Target, the cell division protein ZapA from an unclassified Rhodococcus: MTDTTPVPLKVIAVNPPSLDDVDENGRYMVTLKLSRQVTAAEYHGVPAIARGMRAYASTLEIARTTLETVAETTRDIASLLATVEARGRKEDEHAALVARREEEAEHARTVEEERLRKFAEGIKFD

Starting binder, a nanobody (VHH): QVQLQQSGGGLVQAGGSLRLSCAASGRTSTVSGIGWFRQAPGKEREFVGGIRLRSGSTTYADSVRGRFTISRDDAKATVYLQMNSLKPEDTAVYYCATLLPGLIIEDEEFYNIWGQGTQVTVSS

The two are predicted to dock like this:
């Protein structure tokens, strides 16, 4: 249950790349700072949608790109993060529903076991 | 999710023209770009050209620059590859694919959803 959150998952800063990381084609990894830590669902969801991206902690990495490319596609990156966030929320809601049903079933079993125990205790042979 | 349906292609004589279509359906609002690739028999798949949908910016491989043009019809969610002045070496199966945001357009590694492929054969 995460409905008491959430800070929307957004890019809040762009880290400058290290010149030591620039490859032979002038490309490098771009690291973006996120508004919050990603959830486990979001951690898995980003590379599932975007193989050249990885999200972990409060960081989004985009492989073998350029700052110019990132700048050209900022709205598309924001849309991708919103999609990942929405999918993760649905997965978490489903998992929470399943967990609650399992808890309710266990509680119901406990109640019935106690009823049977008390009923058995009440059977007398005089 | 996004589905890509390709059409067009076929047999044409050298010097001729063809137009390939790549129609997207599903959640197209998450598609950042469309790229075209081709694979000739016995060769590796290679980048042909691509378009970033929000900006309209296009990029072409040197081998097709000036002969191929990418355009789009947003109402039909369709991207076109117009191929002019075709040569026998353009013979290949052509694929369109969806480009992920923030990634380099020329690298097939960064494409997520691929169309089924369309044969183009250019006879001499």
């Amino acid at each position: 249950m995460t409905d008491t959150t959430p800070v929307p998952l957004k890019v809040i800063a762009v880290n400058p790349p290290s010149l030591d990381d620039v490859d032979e084609n002038g490309r490098y990894m771009v690291t973006l700072k996120l508004s919050r830590q990603v959830t486990a669902a979001e951690y898995h969801g980003v590379p599932a949608i975007a193989r050249g991206m990885r999200a972990y902690a409060s960081t989004l990495e985009i492989a073998r790109t350029t700052l110019e490319t990132v700048a050209e596609t900022t709205r598309d990156i924001a849309s991708l993060l919103a999609t990942v966030e929405a999918r993760g929320r649905k997965e978490d809601e489903h998992a929470a529903l399943v967990a609650r049903r399992e808890e309710e079933a266990e509680h119901a079993r406990t109640v019935e076991e106690e009823r049977l125990r008390k009923f058995a205790e009440g059977i007398k042979f005089d | 999710q996004v589905q890509l349906q390709q059409s067009g292609g076929g047999l044409v004589q050298a010097g001729g023209s063809l137009r390939l279509s790549c129609a997207a359906s599903g959640r197209t609002s998450t598609v950042s770009g469309i790229g075209w690739f081709r694979q000739a028999p016995g060769k590796e798949r290679e980048f042909v050209g691509g378009i970033r949908l929000r900006s309209g910016s296009t990029t072409y491989a040197d081998s097709v620059r000036g002969r191929f043009t990418i355009s789009r019809d947003d109402a039909k969610a369709t991207v076109y590859l117009q191929m002019n002045s075709l040569k026998p070496e353009d013979t290949a199966v052509y694929y369109c694919a969806t480009l992920l945001p923030g990634l380099i357009i020329e690298d097939e590694e960064f494409y997520n959803i691929w169309g089924q492929g369309t044969q183009v054969t250019v006879s001499s």

The site on the target combined a helical stretch from T69 to K90, helix residues A48 and I49, strand residues M53 and I62, and loops carrying R27, A50 to G52, and A63 to T66. The nanobody met it mainly through CDR3, with further contacts from CDR1 and CDR2. Residues are numbered sequentially along each chain, without an antibody numbering scheme. All structures and changes in binding were computed, not measured.

## Trial 1: Y111W

Y111, in the binder's CDR3, made a backbone hydrogen bond to target R51. With Y111W the modelled interaction got weaker, and the starting design remained the current lead. The variant could not be placed reliably on the target. A backbone bond does not require tyrosine, so the old contact does not explain the loss, though the larger ring may have disturbed the loop.

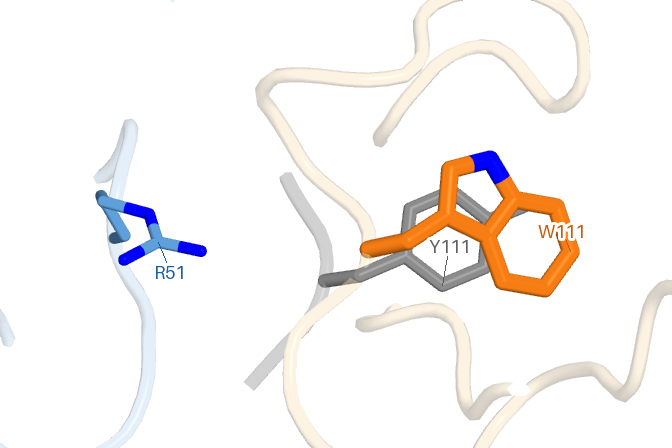
Y111W beside target R51, with the old side chain in gray, the new one in orange and target residues in blue. These views use one predicted model apiece and draw its polar contacts as dashes; only those that persist from model to model count as bonds in the text.

## Trial 2: R54K

In CDR2, R54 formed a salt bridge with target D76 and packed against target R75 despite their like charges. R54K was predicted to be deleterious and was dropped. Its binding geometry was uncertain. Lysine keeps the charge, so arginine's flat guanidinium group may have mattered: it can both pair with a carboxylate and stack on another arginine.

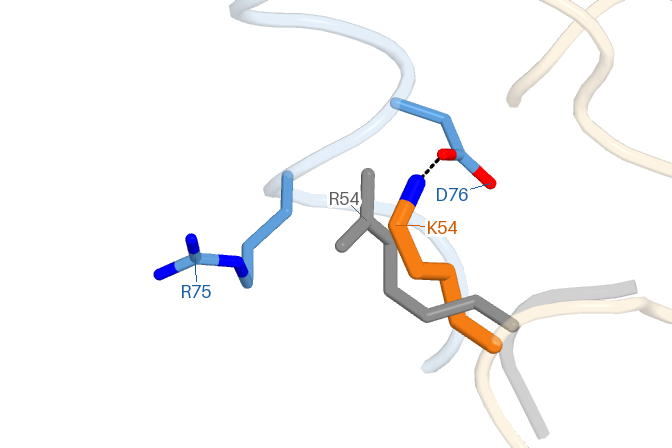
R54K with target R75 and D76.

## Trial 3: G102Y/I104Y

Both mutations put tyrosine into CDR3, where G102 made backbone hydrogen bonds to target T65 and T73, and I104 packed against target R27 and T65. The double mutant was predicted to bind far more weakly and was discarded. No dependable model of the complex emerged. A ring could plausibly crowd a place where glycine lets the backbone approach the target, but the two mutations were not separated.

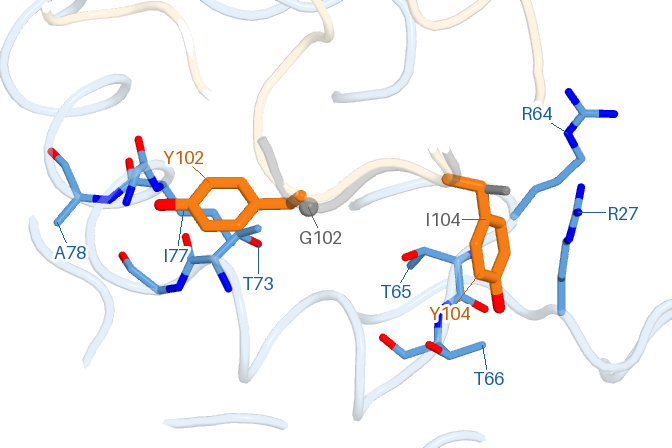
G102Y/I104Y laid onto the earlier design's pose, with target residues including R27, T65 and T73.

## Trial 4: P101V

P101 of CDR3 lay against target M53, D76, I77 and L80, a largely hydrophobic patch. P101V weakened the modelled interaction, leaving the current lead in place. The valine's contacts could not be established. Since valine is also small and nonpolar, the loss suggests that proline's ring shape or its restraint on the backbone was important.

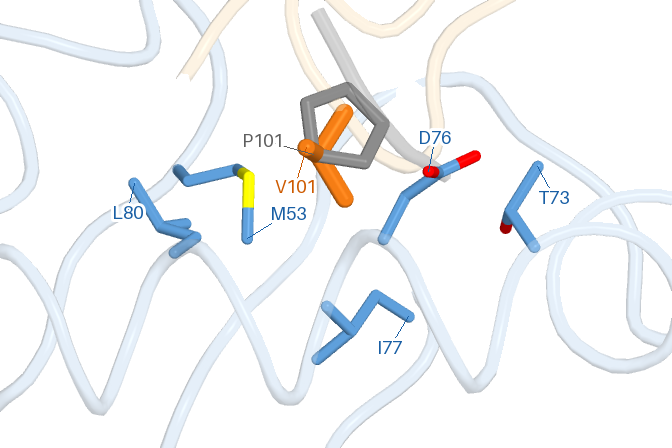
P101V among target M53, T73, D76, I77 and L80.

## Trial 5: D107Q

D107 in CDR3 formed a salt bridge with target R64. Removing its charge with D107Q was predicted to be neutral, and the mutation was not kept. Glutamine made no persistent contact with the target. The bridge therefore seemed dispensable, perhaps because binder E109 also paired with R64 in the current lead.

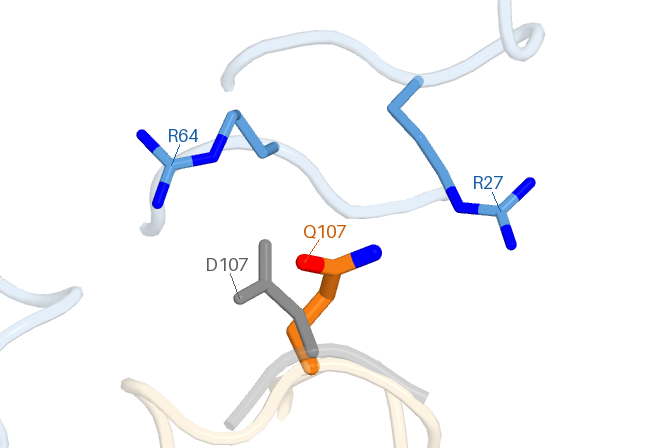
D107Q near target R27 and R64.

## Trial 6: S29Q

S29 of CDR1 only grazed target S79. After S29Q the modelled interaction was essentially unchanged, so serine stayed. The longer glutamine brushed target S79 and T83 without engaging either firmly. Extra reach at this edge of the interface apparently added little.

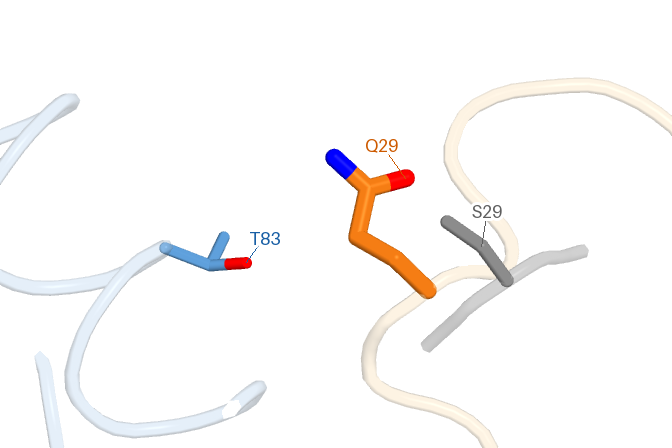
S29Q next to target T83.

## Trial 7: I104V

I104V trimmed a methyl group from the CDR3 residue resting on target R27 and T65. It was predicted to be neutral and was not carried forward. Valine packed against both of the same residues, suggesting that the smaller branched side chain could do isoleucine's job.

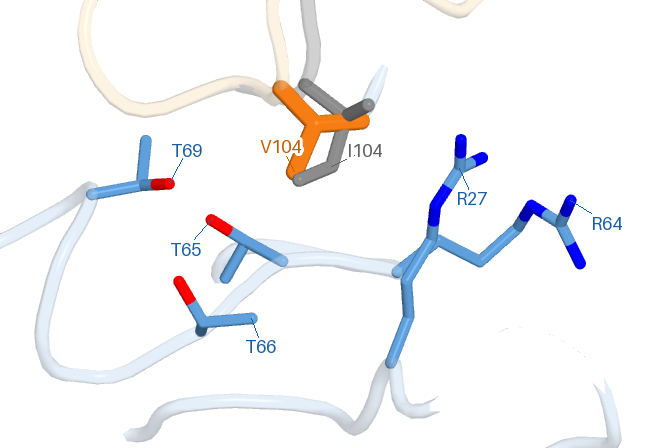
I104V with target R27, R64, T65, T66 and T69.

## Trial 8: Y111E

Y111E placed an acid at the CDR3 position whose backbone bonded to target R51. This variant was predicted to bind more weakly and was set aside. It had no well-defined position on the target, and so gave no evidence of a salt bridge to R51. With tryptophan also unfavorable, tyrosine's particular size and shape may have supported the loop.

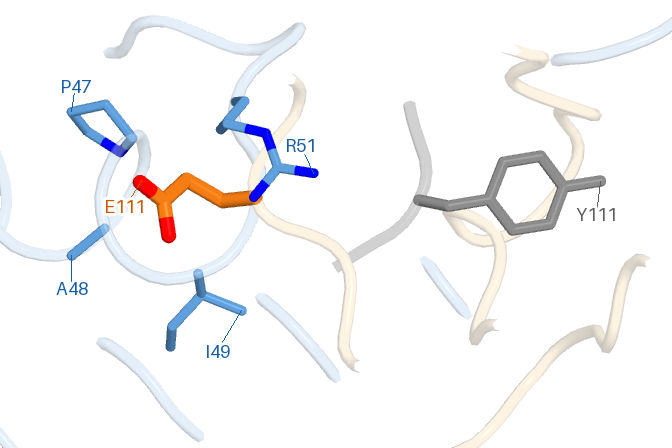
Y111E laid onto the earlier design's pose, near target P47, A48, I49 and R51.

## Trial 9: I104A

I104A cut the CDR3 side chain that packed on target R27 and T65 down to a methyl group. Predicted binding stayed about the same, and the current lead was retained. Alanine still touched R27 but no longer packed on T65. Taken with the valine result, this implied that bulk at position 104 contributed little.

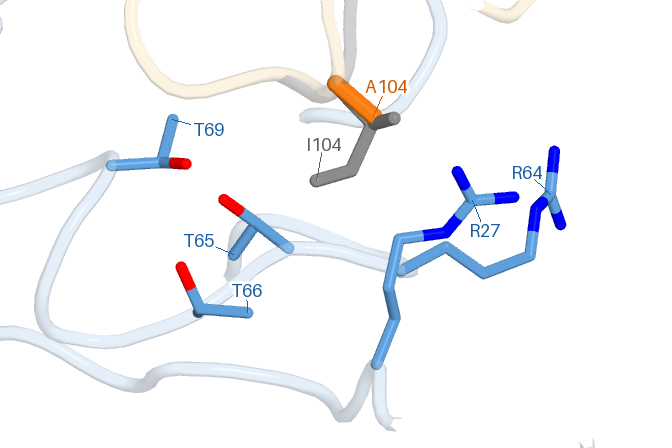
I104A with target R27, R64, T65, T66 and T69.

## Trial 10: P101V/Y111F

In CDR3, valine replaced the proline lying on target M53, D76, I77 and L80, while phenylalanine replaced the tyrosine whose backbone bonded to target R51. The modelled interaction got weaker, and neither mutation was kept. The arrangement of the complex was uncertain. P101V had been deleterious alone and could account for the result, leaving the value of the tyrosine hydroxyl unresolved.

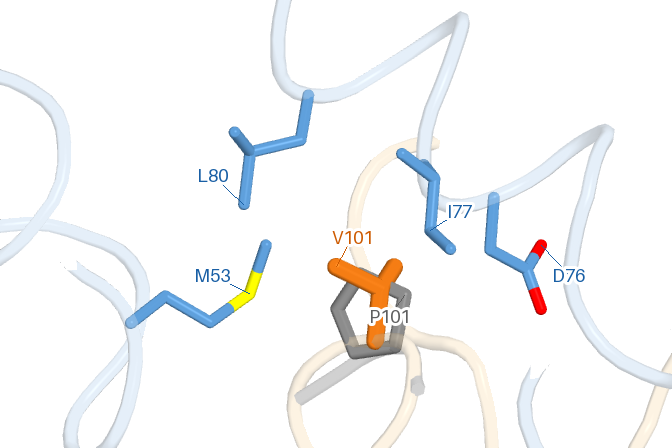
The P101V mutation of this pair, with target M53, D76, I77 and L80.

## Trial 11: R54P

R54P put proline in place of the CDR2 arginine that bridged to target D76 and lay against R75. It was predicted to be strongly deleterious and was discarded. The variant found no reliable binding orientation. Proline offers neither charge nor reach and also restricts the backbone, which may explain why it cost more than lysine.

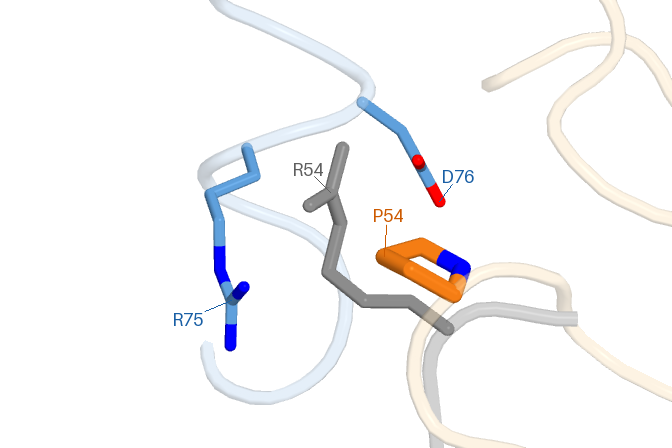
R54P beside target R75 and D76.

## Trial 12: F110N

F110 in CDR3 packed against target G52 and R64. With F110N the modelled interaction got stronger, and this variant became the current lead. Asparagine made only a glancing contact with R64, so direct contacts do not explain the gain. A small polar residue may have suited this charged neighborhood better, or allowed the loop to settle differently.

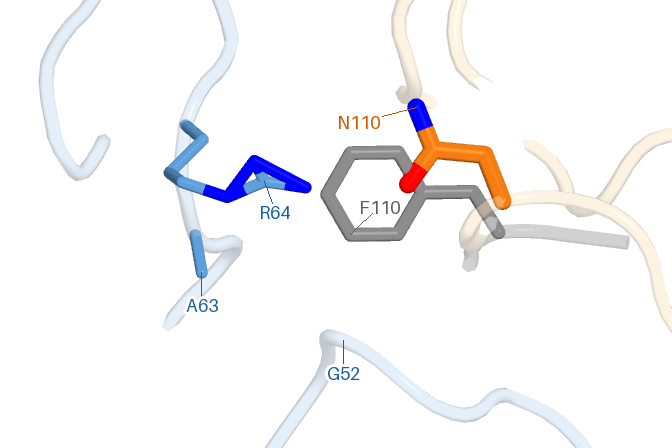
F110N with target G52, A63 and R64.

## Trial 13: L100D/G102K

L100D/G102K introduced opposite charges into CDR3. In the current lead, L100 packed on target A50 and R51, and the backbone of G102 bonded to target T65 and T73. The pair was predicted to bind much more weakly and was dropped. Its contacts could not be assigned with confidence. Burying either charge could have been costly, as could adding a side chain at 102. Both variants that replaced G102 fared very poorly in the predictions, although each carried a second mutation.

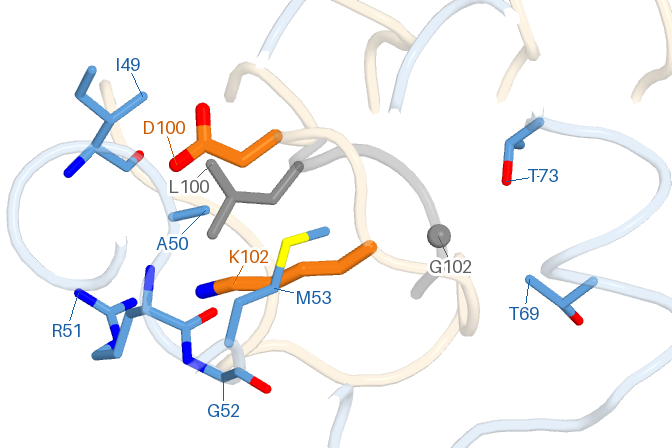
L100D/G102K laid onto the earlier design's pose, with target residues including A50, R51, T69 and T73.

## Trial 14: N112D

N112D added a negative charge near the end of CDR3, where N112 now made only marginal contact with target I49. The mutation was predicted to be beneficial and joined F110N in the current lead. Aspartate touched I49 just as lightly, and the backbone hydrogen bonds from binder E109 and Y111 to target R51 disappeared. These contacts offer no explanation for the improvement.

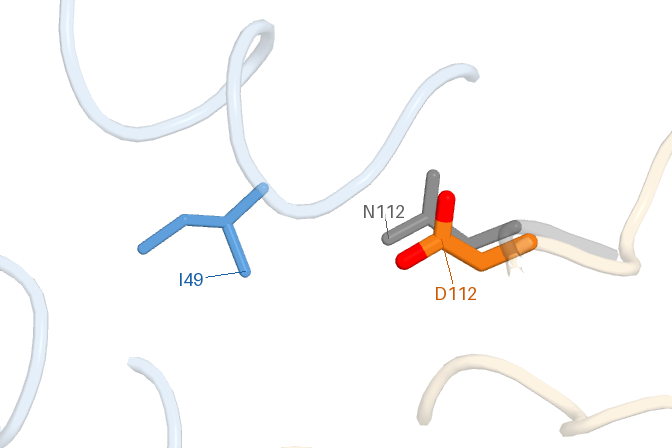
N112D beside target I49.

## Trial 15: L100P/D112Q

In CDR3, L100 rested on target A50, and the recently introduced D112 skimmed target I49. L100P/D112Q was predicted to bind more tightly and became the current lead, with F110N retained.

P100 kept the contact with A50, while Q112 hydrogen-bonded to the backbone of target A48 and packed on I49. Elsewhere, binder S29 gained a hydrogen bond to target T83, and binder P101 regained its packing on M53. Binder I104 lost a contact with target T69, and binder R27 came near the like-charged target K90. Glutamine's reach and a loop stiffened by consecutive prolines could both have helped, but neither mutation was tested alone.

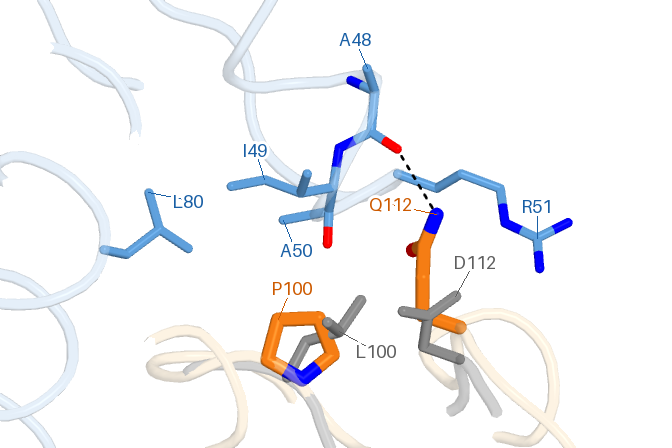
L100P/D112Q with target A48, I49, A50, R51 and L80.

## Trial 16: R54D

R54D reversed the charge of the CDR2 residue that still paired with target D76 and packed on R75. The modelled interaction got weaker, so arginine was retained. Aspartate sat close to D76, replacing a salt bridge with a likely repulsion, and formed no compensating bridge to R75. As with lysine and proline, the result pointed to a specific fit for arginine.

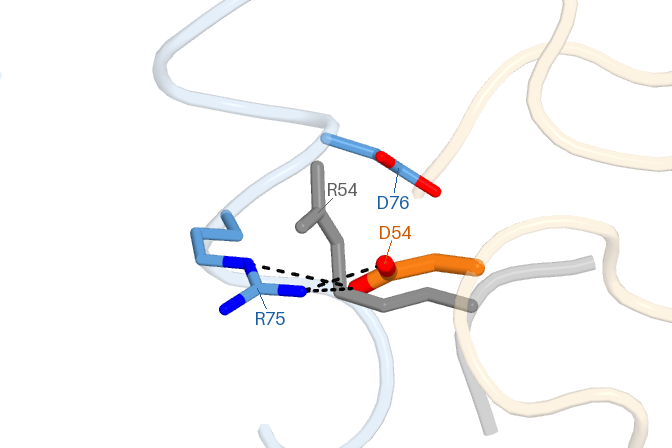
R54D with target R75 and D76.

## Trial 17: V31I/I104D

V31 in CDR1 had no lasting contact with the target, whereas I104 in CDR3 packed on target R27 and T65. V31I/I104D was predicted to be deleterious and was not adopted. I31 also made no stable contact. D104 packed on target R27 and formed a salt bridge with it, but lost T65. Since alanine had lost T65 without a predicted penalty, the cost may have come from partly burying a charge in an already acidic loop, or from an indirect effect of V31I.

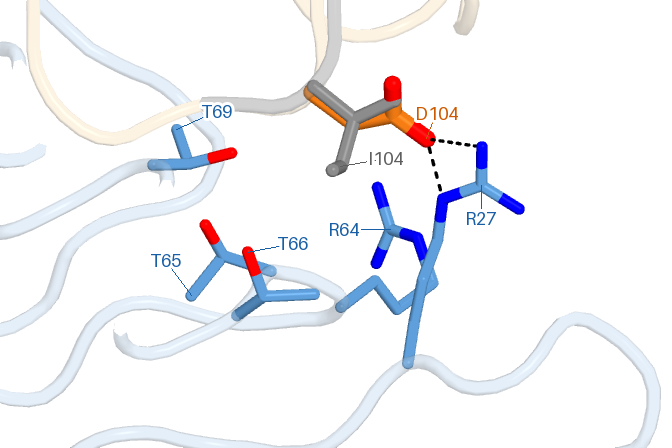
The I104D mutation of this pair, with target R27, R64, T65, T66 and T69.

## The best design and what the predictions favor

The best design came from trial 15 and differed from the start by L100P/F110N/N112Q. Its modelled interaction was far stronger than the starting design's, and its interface was predicted with confidence.

Final sequence: QVQLQQSGGGLVQAGGSLRLSCAASGRTSTVSGIGWFRQAPGKEREFVGGIRLRSGSTTYADSVRGRFTISRDDAKATVYLQMNSLKPEDTAVYYCATLPPGLIIEDEENYQIWGQGTQVTVSS

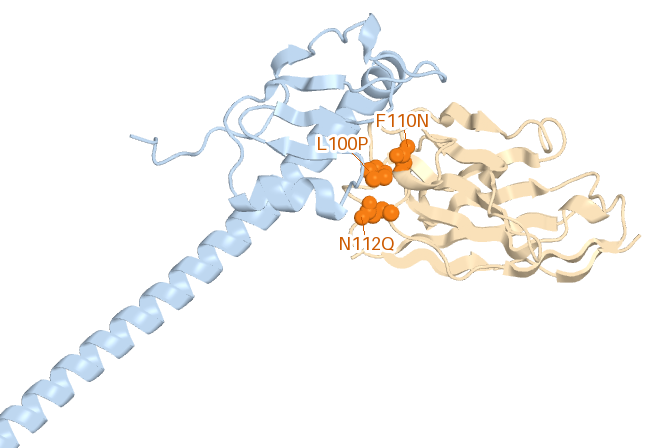
The whole final complex, with the target in pale blue, the binder in pale orange and the side chains that differ from the start as orange spheres.

The predictions favor a compact, uncharged CDR3 core. Binder P101 covered the target patch of M53, D76, I77 and L80, G102 brought its backbone to target T65 and T73, and L103, which was never varied, packed on target G52 and I62. Around this core they favor tyrosine at 111, asparagine over phenylalanine at 110, and P100 together with Q112 along target A48 to A50.

Against the target's acidic helix residues, the models favor arginine at binder position 54 for D76. Binder R52 paired with target E72, and binder S32 and S55 hydrogen-bonded to D76 and E72 respectively, although these positions went untested. Binder D107 and E109 ended up paired with target R27 and R64. There appeared to be some freedom for glutamine at 29 or 107 and for smaller nonpolar residues at 104.

The predictions argue against replacing R54 even with lysine, exchanging P101 for valine, or putting tryptophan or glutamate at 111. On the less certain evidence of double mutants, they also disfavor large side chains at 102 and acids at 100 or 104, even where a new salt bridge can form.